# Side-chain replacements in a minibinder for a pathogenesis-related protein

The target is pathogenesis-related leaf protein 4-like, from Pentapetalae.

Target sequence: MDILKTTFIVFVVLAMAHSSLAQNTPKDIVIVHNKARAEVGVPLPPLKWNDTLASYAHDYATTKLAECKLVHSDGPYGENLAMGYGEFSAVDAVNLWVGEKPNYEYATNSCKSGMCGHYTQVVWRNTLQVGCARLKCQNGEAWFVSCNYYPPGNYIGERPY

Starting binder sequence: DELHRLTVVLPARNMEEAEEAVKRLVREVEKFFRENGVSEETAEILRKRLKVIADSFRESVRKNAGGTKATFRLDKRGDKFRMVLIR

Predicted complex (target, then binder):
């Protein structure tokens, strides 16, 4: 019993560690975006990773690491930002953005309460590409996550799908 | 361990509204500390992180003349915490 339980605990810990490490790759990021896009109830084209968008996100995030300030780049792309302390992966950031789904009211194309604009960008039908970066802020404690989208979404008055 | 979660939306059209939003955020976080038995030692660490987050929100409002919104999230599961700002 003790050896079998010890072996089981080790497997669970290793599996959790692998899942945590795998939550920051381009593939992981695209999968969670496309999961949300598949769940809107109408066909949406899946997003594809774009290295130019990822490089843009990386270069911009690098300029923000000294003070870890979450300021939009004002570039030509759609943009979702997050920063966080503790266990905070790129997939965690995407899940937080998608977590705004209950705030979005499709019939009125409005946010019921709080924010929904991160969710609407994730599920924006005409957006085809995404690229992201996750960098440690210089304070050594916080993570800065930026995702950029092309074509940009969230045009005022337009529904995401 | 059970998840305890605080979510605060931070709308602000200008710096006056940003300061009001930050004051409200601080009050909600301090209430969360009391309601969830957060030790003073841990609370001091989290207050320092909260200051960084509040400064990030202020800067985003300062740079966006049309205003901005952000969402703050604080999660507690046992003695583990996650503090996030989404924009």
């Amino acid at each position: 019993m003790d050896i079998l339980k010890t072996t089981f605990i080790v497997f669970v810990v290793l599996a959790m560690a692998h899942s945590s490490l795998a939550q920051n790759t381009p593939k992981d990021i695209v999968i969670v975006h496309n999961k949300a896009r598949a769940e809107v109830g109408v066909p949406l084209p899946p997003l594809k990773w774009n290295d130019t968008l990822a490089s843009y996100a990386h270069d911009y995030a690098t300029t923000k690491l000294a003070e870890c300030k979450l300021v939009h780049s004002d570039g030509p792309y759609g943009e979702n930002l997050a920063m966080g302390y503790g266990e905070f992966s790129a997939v965690d950031a995407v899940n937080l953005w998608v977590g705004e789904k209950p705030n979005y009211e499709y019939a009125t194309n409005s946010c019921k309460s709080g924010m929904c604009g991160h969710y609407t960008q994730v599920v924006w039908r005409n957006t085809l590409q995404v690229g992201c970066a996750r960098l440690k802020c210089q304070n050594g404690e916080a993570w800065f996550v930026s995702c950029n989208y092309y074509p940009p979404g969230n045009y005022i008055g337009e529904r995401p799908y | 361990d059970e998840l305890h979660r605080l979510t605060v939306v931070l709308p602000a059209r200008n710096m006056e509204e940003a300061e009001e939003a930050v004051k409200r955020l601080v009050r909600e976080v301090e209430k969360f500390f009391r309601e969830n038995g957060v030790s003073e030692e841990t609370a001091e660490i989290l207050r320092k992180r909260l200051k960084v987050i509040a400064d990030s929100f202020r800067e985003s409002v300062r740079k966006n003349a049309g205003g901005t919104k952000a969402t703050f999230r604080l999660d507690k599961r046992g003695d583990k915490f996650r503090m996030v700002l989404i924009r």

All structures and binding effects described here were computed, and none has been tested by experiment.

## 1. Val84Leu and Arg87Trp

Replacing Val84 with Leu and Arg87 with Trp made the modelled interaction much weaker than in the starting binder, the first reference. Both positions belong to the binder's third strand. Val84 had rested against target Phe88 and Leu96, while the terminal Arg87 had touched target Leu70 and His72. The variant could not be placed reliably on the target. Either bulkier side chain may have crowded the strand.

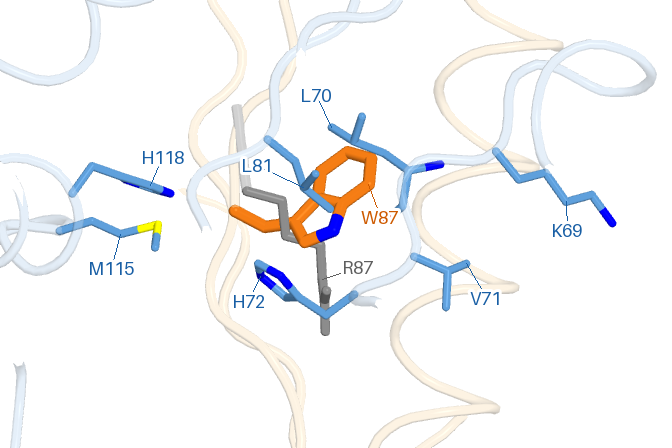
Arg87Trp is overlaid on the earlier pose near target Leu70, His72 and His118, with the old side chain gray, the new one orange and target residues blue. In every panel, a dashed line is a polar contact in that particular model; the text goes by what most predictions agree on, which may be fewer bonds.

## 2. Asp1Gln and Arg87Ile

Predicted affinity rose sharply with Asp1Gln and Arg87Ile. Position 1 made no lasting target contact in either form. Ile87 kept the contact with target Leu70 and the hydrogen bond from its backbone to target His118, while trading a backbone bond with target Leu81 for one to target His72. Binder Leu85 also gained contact with target Met83. A compact hydrophobic residue plausibly suits Leu70 better than a long, charged one. Both replacements were carried into the new reference.

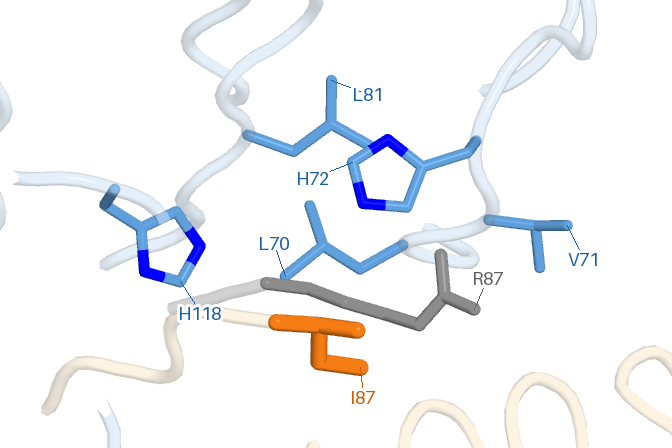
Arg87Ile is shown with target Leu70, His72, Leu81 and His118.

## 3. Ile53Val and Met83Phe

The calculation strongly disfavored Ile53Val with Met83Phe. From the binder's second helix, Ile53 had reached target Met83 and Tyr85, but the shorter valine held neither contact. On the third strand, Phe83 preserved the methionine's backbone pairing and packing with target Tyr85. Lost hydrophobic contact at position 53 is the visible cost, although the phenylalanine may also have contributed.

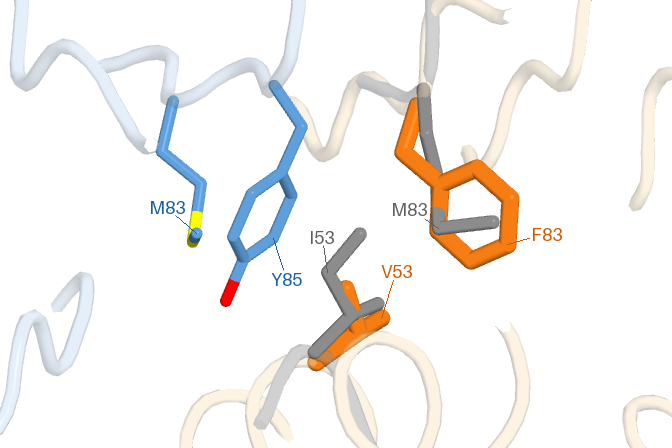
Ile53Val and Met83Phe appear beside target Met83 and Tyr85.

## 4. Arg49Leu and Val52Ala

With Arg49Leu and Val52Ala, the modelled interface deteriorated greatly. In the second helix, Arg49 had lain against target Tyr85, and Val52 had only grazed target residues including Cys68 and Met83. No dependable pose emerged. Shortening both side chains may have left this end of the helix poorly supported.

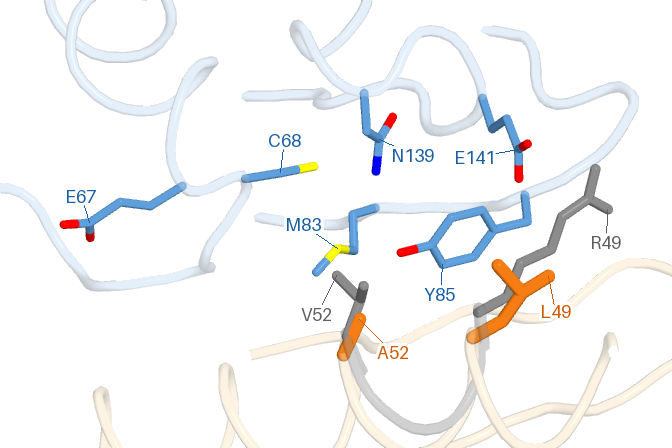
Arg49Leu and Val52Ala are drawn with target Cys68, Met83, Tyr85 and Glu141.

## 5. Lys69Glu and Arg82Ala

Lys69Glu and Arg82Ala together lowered predicted affinity substantially. On the binder's second strand, Glu69 still touched target Met115 and added target Gly114. On the third, Ala82 lost the arginine's salt bridge to target Asp92 and its contact with target Phe88. Losing that charge pair is a likely cause, though the charge reversal at position 69 cannot be excluded.

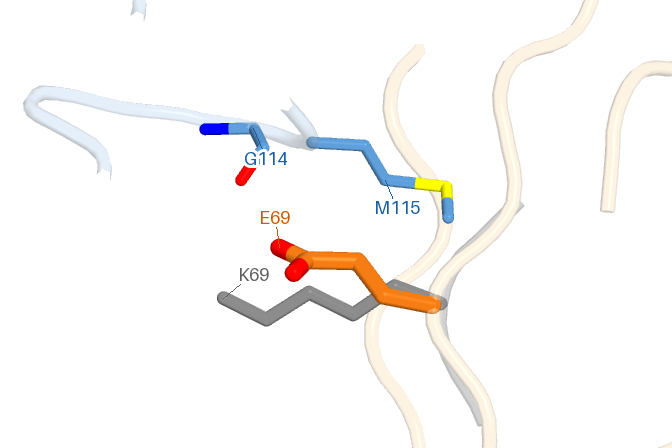
Lys69Glu is shown next to target Gly114 and Met115.

## 6. Arg49Lys and Met83Phe

The modelled interaction became much weaker with Arg49Lys and Met83Phe. Both new side chains still met target Tyr85, and the backbone pairing at position 83 survived, so the contacts do not explain the loss. Phe83 was also present in variant 3, which casts suspicion on it without isolating its effect.

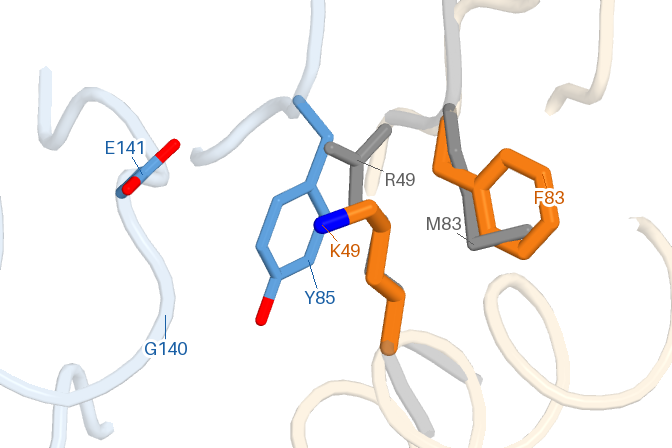
Arg49Lys and Met83Phe appear with target Tyr85, Gly140 and Glu141.

## 7. Ile53Phe and Ser60Asn

The second-helix pair Ile53Phe and Ser60Asn was disfavored by the calculation. Phe53 retained contact with target Met83 and Tyr85. Asn60 went beyond the serine's faint contacts, meeting target Val71 and hydrogen-bonding to the backbone of target Leu70 and His72. However, binder Leu85 lost its contact with target Met83. The larger residues may have shifted the helix at the strand's expense.

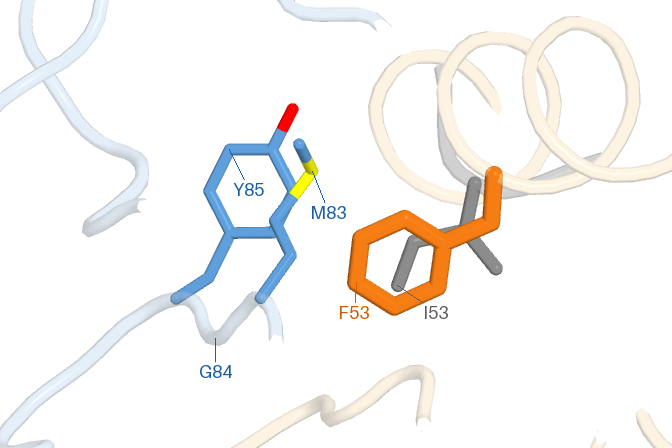
Ile53Phe is drawn beside target Met83, Gly84 and Tyr85.

## 8. Glu59Lys and Val84Lys

Predicted affinity fell steeply with Glu59Lys and Val84Lys. Glu59, in the second helix, had touched target Lys69 and Val71, while Val84 had sat against target Gly84, Phe88 and Leu96. The variant had no trustworthy pose. One lysine could have been repelled by target Lys69, and the other would have brought charge into a hydrophobic patch.

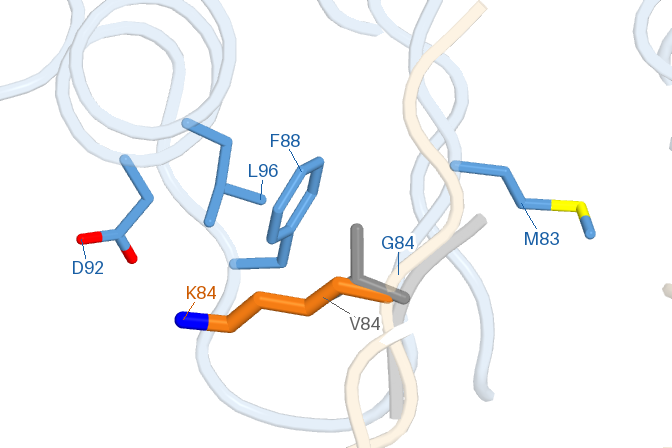
Val84Lys is shown among target Gly84, Phe88, Asp92 and Leu96.

## 9. Met15Gln and Arg73Gln

The modelled interface improved with Met15Gln and Arg73Gln. Position 15, in the first helix, had no persistent target contact before or after. Position 73, on the second strand, only brushed target Leu96 as either residue. These contacts leave the gain unexplained. Both glutamines were kept, and this variant became the reference.

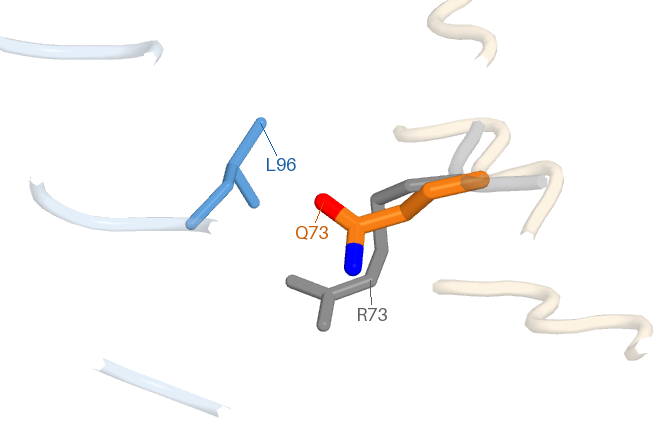
Arg73Gln appears near target Leu96.

## 10. Lys69Val and Ile86Asn

Combining Lys69Val with Ile86Asn greatly weakened the modelled interaction. Val69 stayed against target Met115 but lacked the lysine's hydrogen bond to the backbone of target Gly114. On the third strand, Asn86 exchanged the isoleucine's packing against target Leu96 and His118 for hydrogen bonds to target Trp97 and Glu100. Binder Ile87 also lost its bond to target His72. The new polar contacts apparently did not make up for these losses.

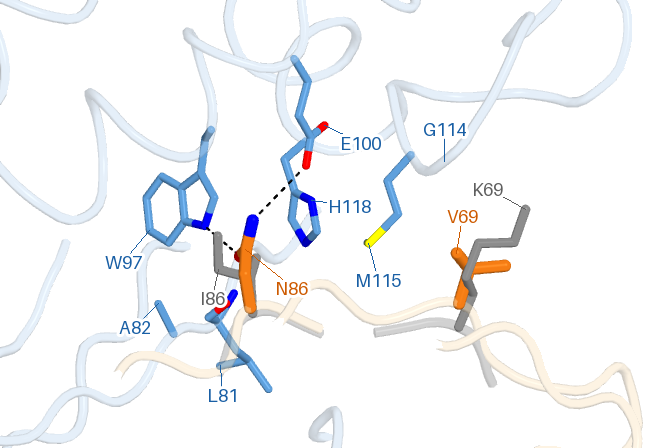
Ile86Asn and Lys69Val are drawn with target Trp97, Glu100, Gly114, Met115 and His118.

## 11. Glu59Tyr and Leu85Arg

Glu59Tyr with Leu85Arg was heavily disfavored by the calculation, and its placement on the target was uncertain. Leu85 had nestled against target Leu70 and Met83 while pairing with the latter's backbone. Arginine would be hard to accommodate between these nonpolar side chains. Tyrosine also removed the negative charge beside target Lys69, so either replacement could be responsible.

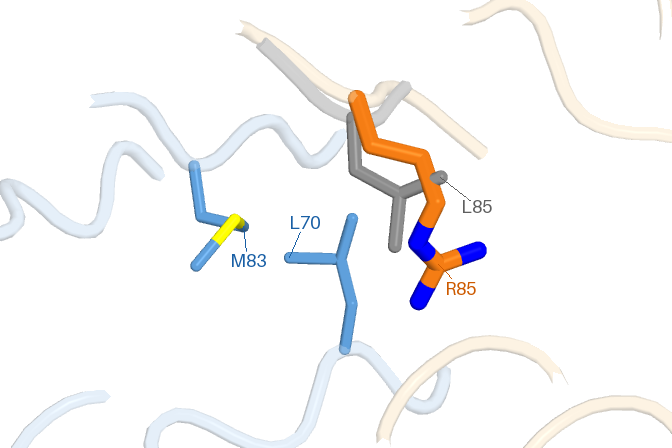
Leu85Arg is shown with target Leu70 and Met83.

## 12. Glu59Asp and Leu85Gly

A large fall in predicted affinity followed Glu59Asp and Leu85Gly. Asp59 formed a salt bridge with target Lys69 but no longer reached target Val71. Gly85 kept the backbone pairing with target Met83, yet had no side chain to cover that residue or target Leu70. Strand pairing alone therefore seemed insufficient, and glycine's flexibility may have added to the cost.

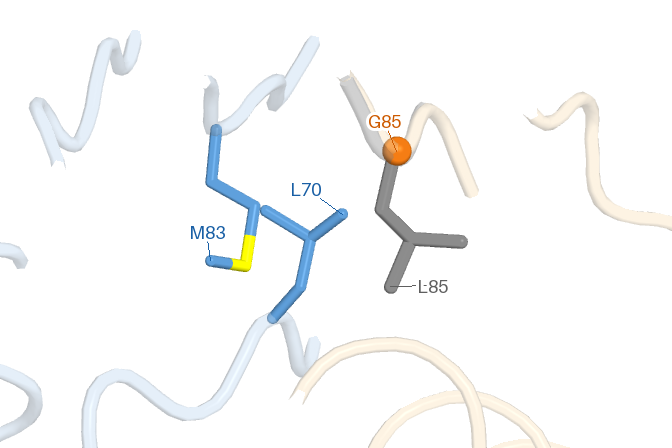
Leu85Gly appears beside target Leu70 and Met83.

## 13. Lys63Glu and Arg82Phe

The modelled interface deteriorated with Lys63Glu and Arg82Phe. In the second helix, Glu63 touched target Val71 just as lysine had. Phe82 lay against target Gly86 but could not form the salt bridge to target Asp92. As in variant 5, the result suggested that a positive charge was useful here.

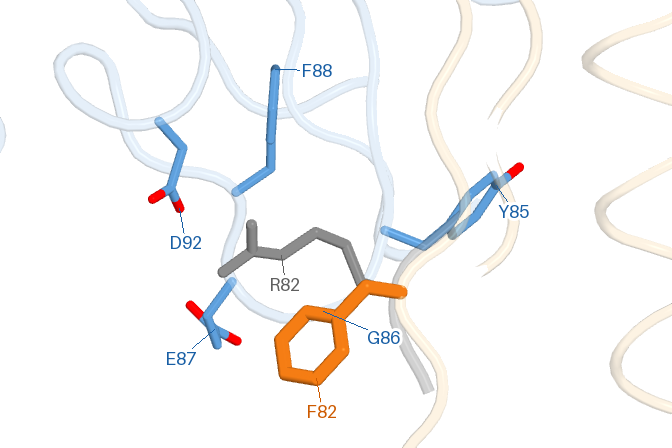
Arg82Phe is drawn with target Gly86, Phe88 and Asp92.

## 14. Phe81Glu and Arg82Trp

Predicted affinity dropped when Phe81Glu was paired with Arg82Trp. Position 81, on the third strand, remained at the fringe of the interface, though glutamate brought a like charge near target Glu87. Trp82 leaned on target Asp92 and Leu96 in place of the salt bridge, and binder Arg49 lost its own bridge to target Glu141. Aromatic packing again appeared a poor substitute for charge pairing.

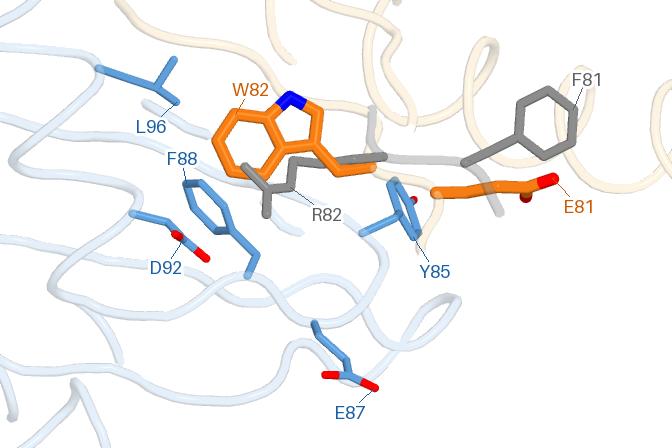
Phe81Glu and Arg82Trp are shown near target Tyr85, Glu87, Asp92 and Leu96.

## 15. Arg49Tyr and Ile87Val

Arg49Tyr and Ile87Val left the modelled interaction far weaker. Tyr49 stayed against target Tyr85, but its link to target Glu141 was a hydrogen bond instead of a salt bridge. Val87 preserved the isoleucine's contacts and added target Leu81. The missing charge at position 49 is the more evident explanation, although the smaller valine may also have mattered.

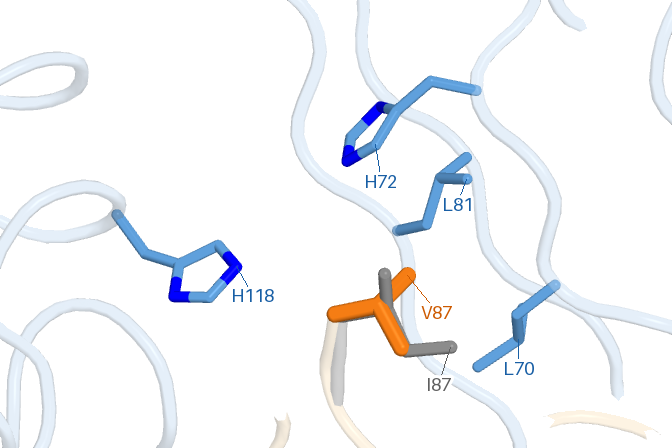
Ile87Val appears with target Leu70, His72, Leu81 and His118.

## 16. Gln73Arg and Ile87Glu

The calculation disfavored Gln73Arg with Ile87Glu by a wide margin. The restored Arg73 only skimmed target Leu96. Glu87 still touched target Leu70, but its backbone bonded to target Leu81 instead of His72, as the original arginine's had. This fits a preference for a nonpolar side chain beside Leu70, though undoing Gln73 may account for part of the loss.

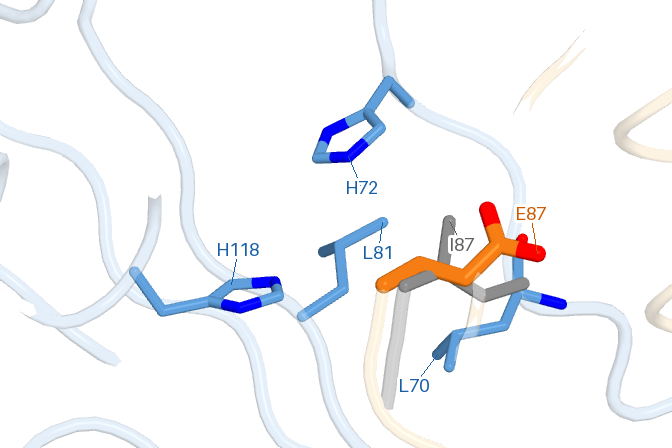
Ile87Glu is drawn among target Leu70, His72, Leu81 and His118.

## 17. His4Lys and Val84Phe

With His4Lys and Val84Phe, predicted affinity fell markedly. Position 4, on the first strand, made no consistent target contact as either residue. Phe84 met target Phe88 and Leu96 as valine had, so no lost contact accounts for the result. Together with variants 1 and 8, it suggested that this site suited a small, β-branched side chain.

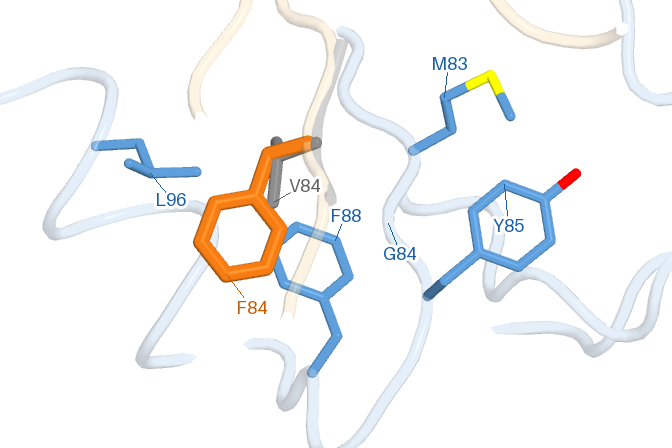
Val84Phe is shown beside target Gly84, Phe88 and Leu96.

## 18. Arg49Val and Val52Phe

The modelled interface deteriorated severely with Arg49Val and Val52Phe, and no reliable pose was found. Valine could not reproduce the arginine's salt bridge to target Glu141 and had less reach toward target Tyr85. Phenylalanine may have been too large where Val52 had lightly touched target Cys68, Met83 and Asn139.

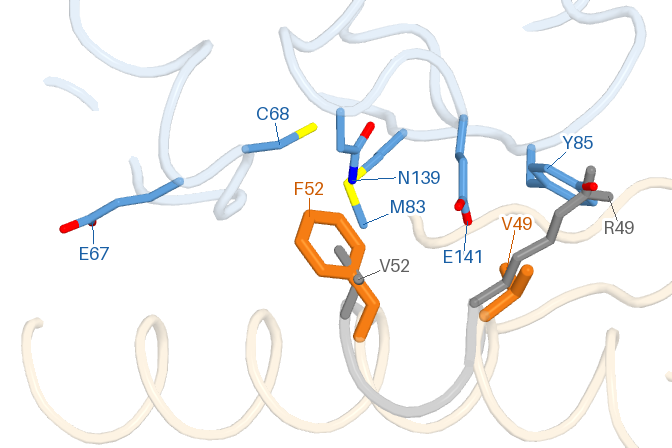
Arg49Val and Val52Phe appear with target Cys68, Met83, Tyr85, Asn139 and Glu141.

## The final design and the target's preferences

Variant 9 was the best overall, carrying Asp1Gln, Met15Gln, Arg73Gln and Arg87Ile. Its predicted affinity was far higher than that of the starting binder, and its interface was modelled with confidence.

Final binder sequence: QELHRLTVVLPARNQEEAEEAVKRLVREVEKFFRENGVSEETAEILRKRLKVIADSFRESVRKNAGGTKATFQLDKRGDKFRMVLII

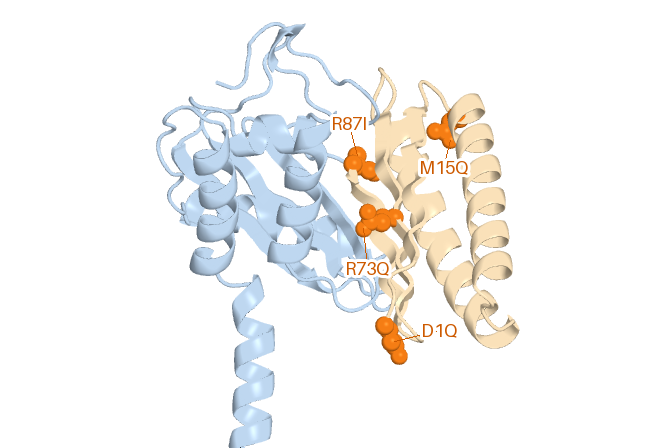
The final complex shows the target in pale blue, the binder in pale orange and the side chains that differ from the start as orange spheres.

Because replacements came in pairs, preferences at single positions remain inferences. The predictions favored a binder strand whose Met83 and Leu85 paired with the backbone of target Tyr85 and Met83, supported by closely fitting hydrophobic side chains. These were Val84 against target Phe88 and Leu96, Leu85 against target Leu70 and Met83, Ile86 against target Leu96 and His118, and Ile87 against target Leu70. From the second helix, Ile53 covered target Met83 and Tyr85.

Around this core, the predictions favored arginines at binder positions 49 and 82, facing target Glu141 and Asp92. They also favored keeping binder Glu59 beside target Lys69 and Val71, and binder Lys69 beside target Gly114 and Met115.

The changes to avoid, according to the calculation, were charged or polar residues at binder positions 84 to 87, extra bulk at 84, phenylalanine at 83, smaller side chains at 53 or 85, and the loss of either flanking arginine.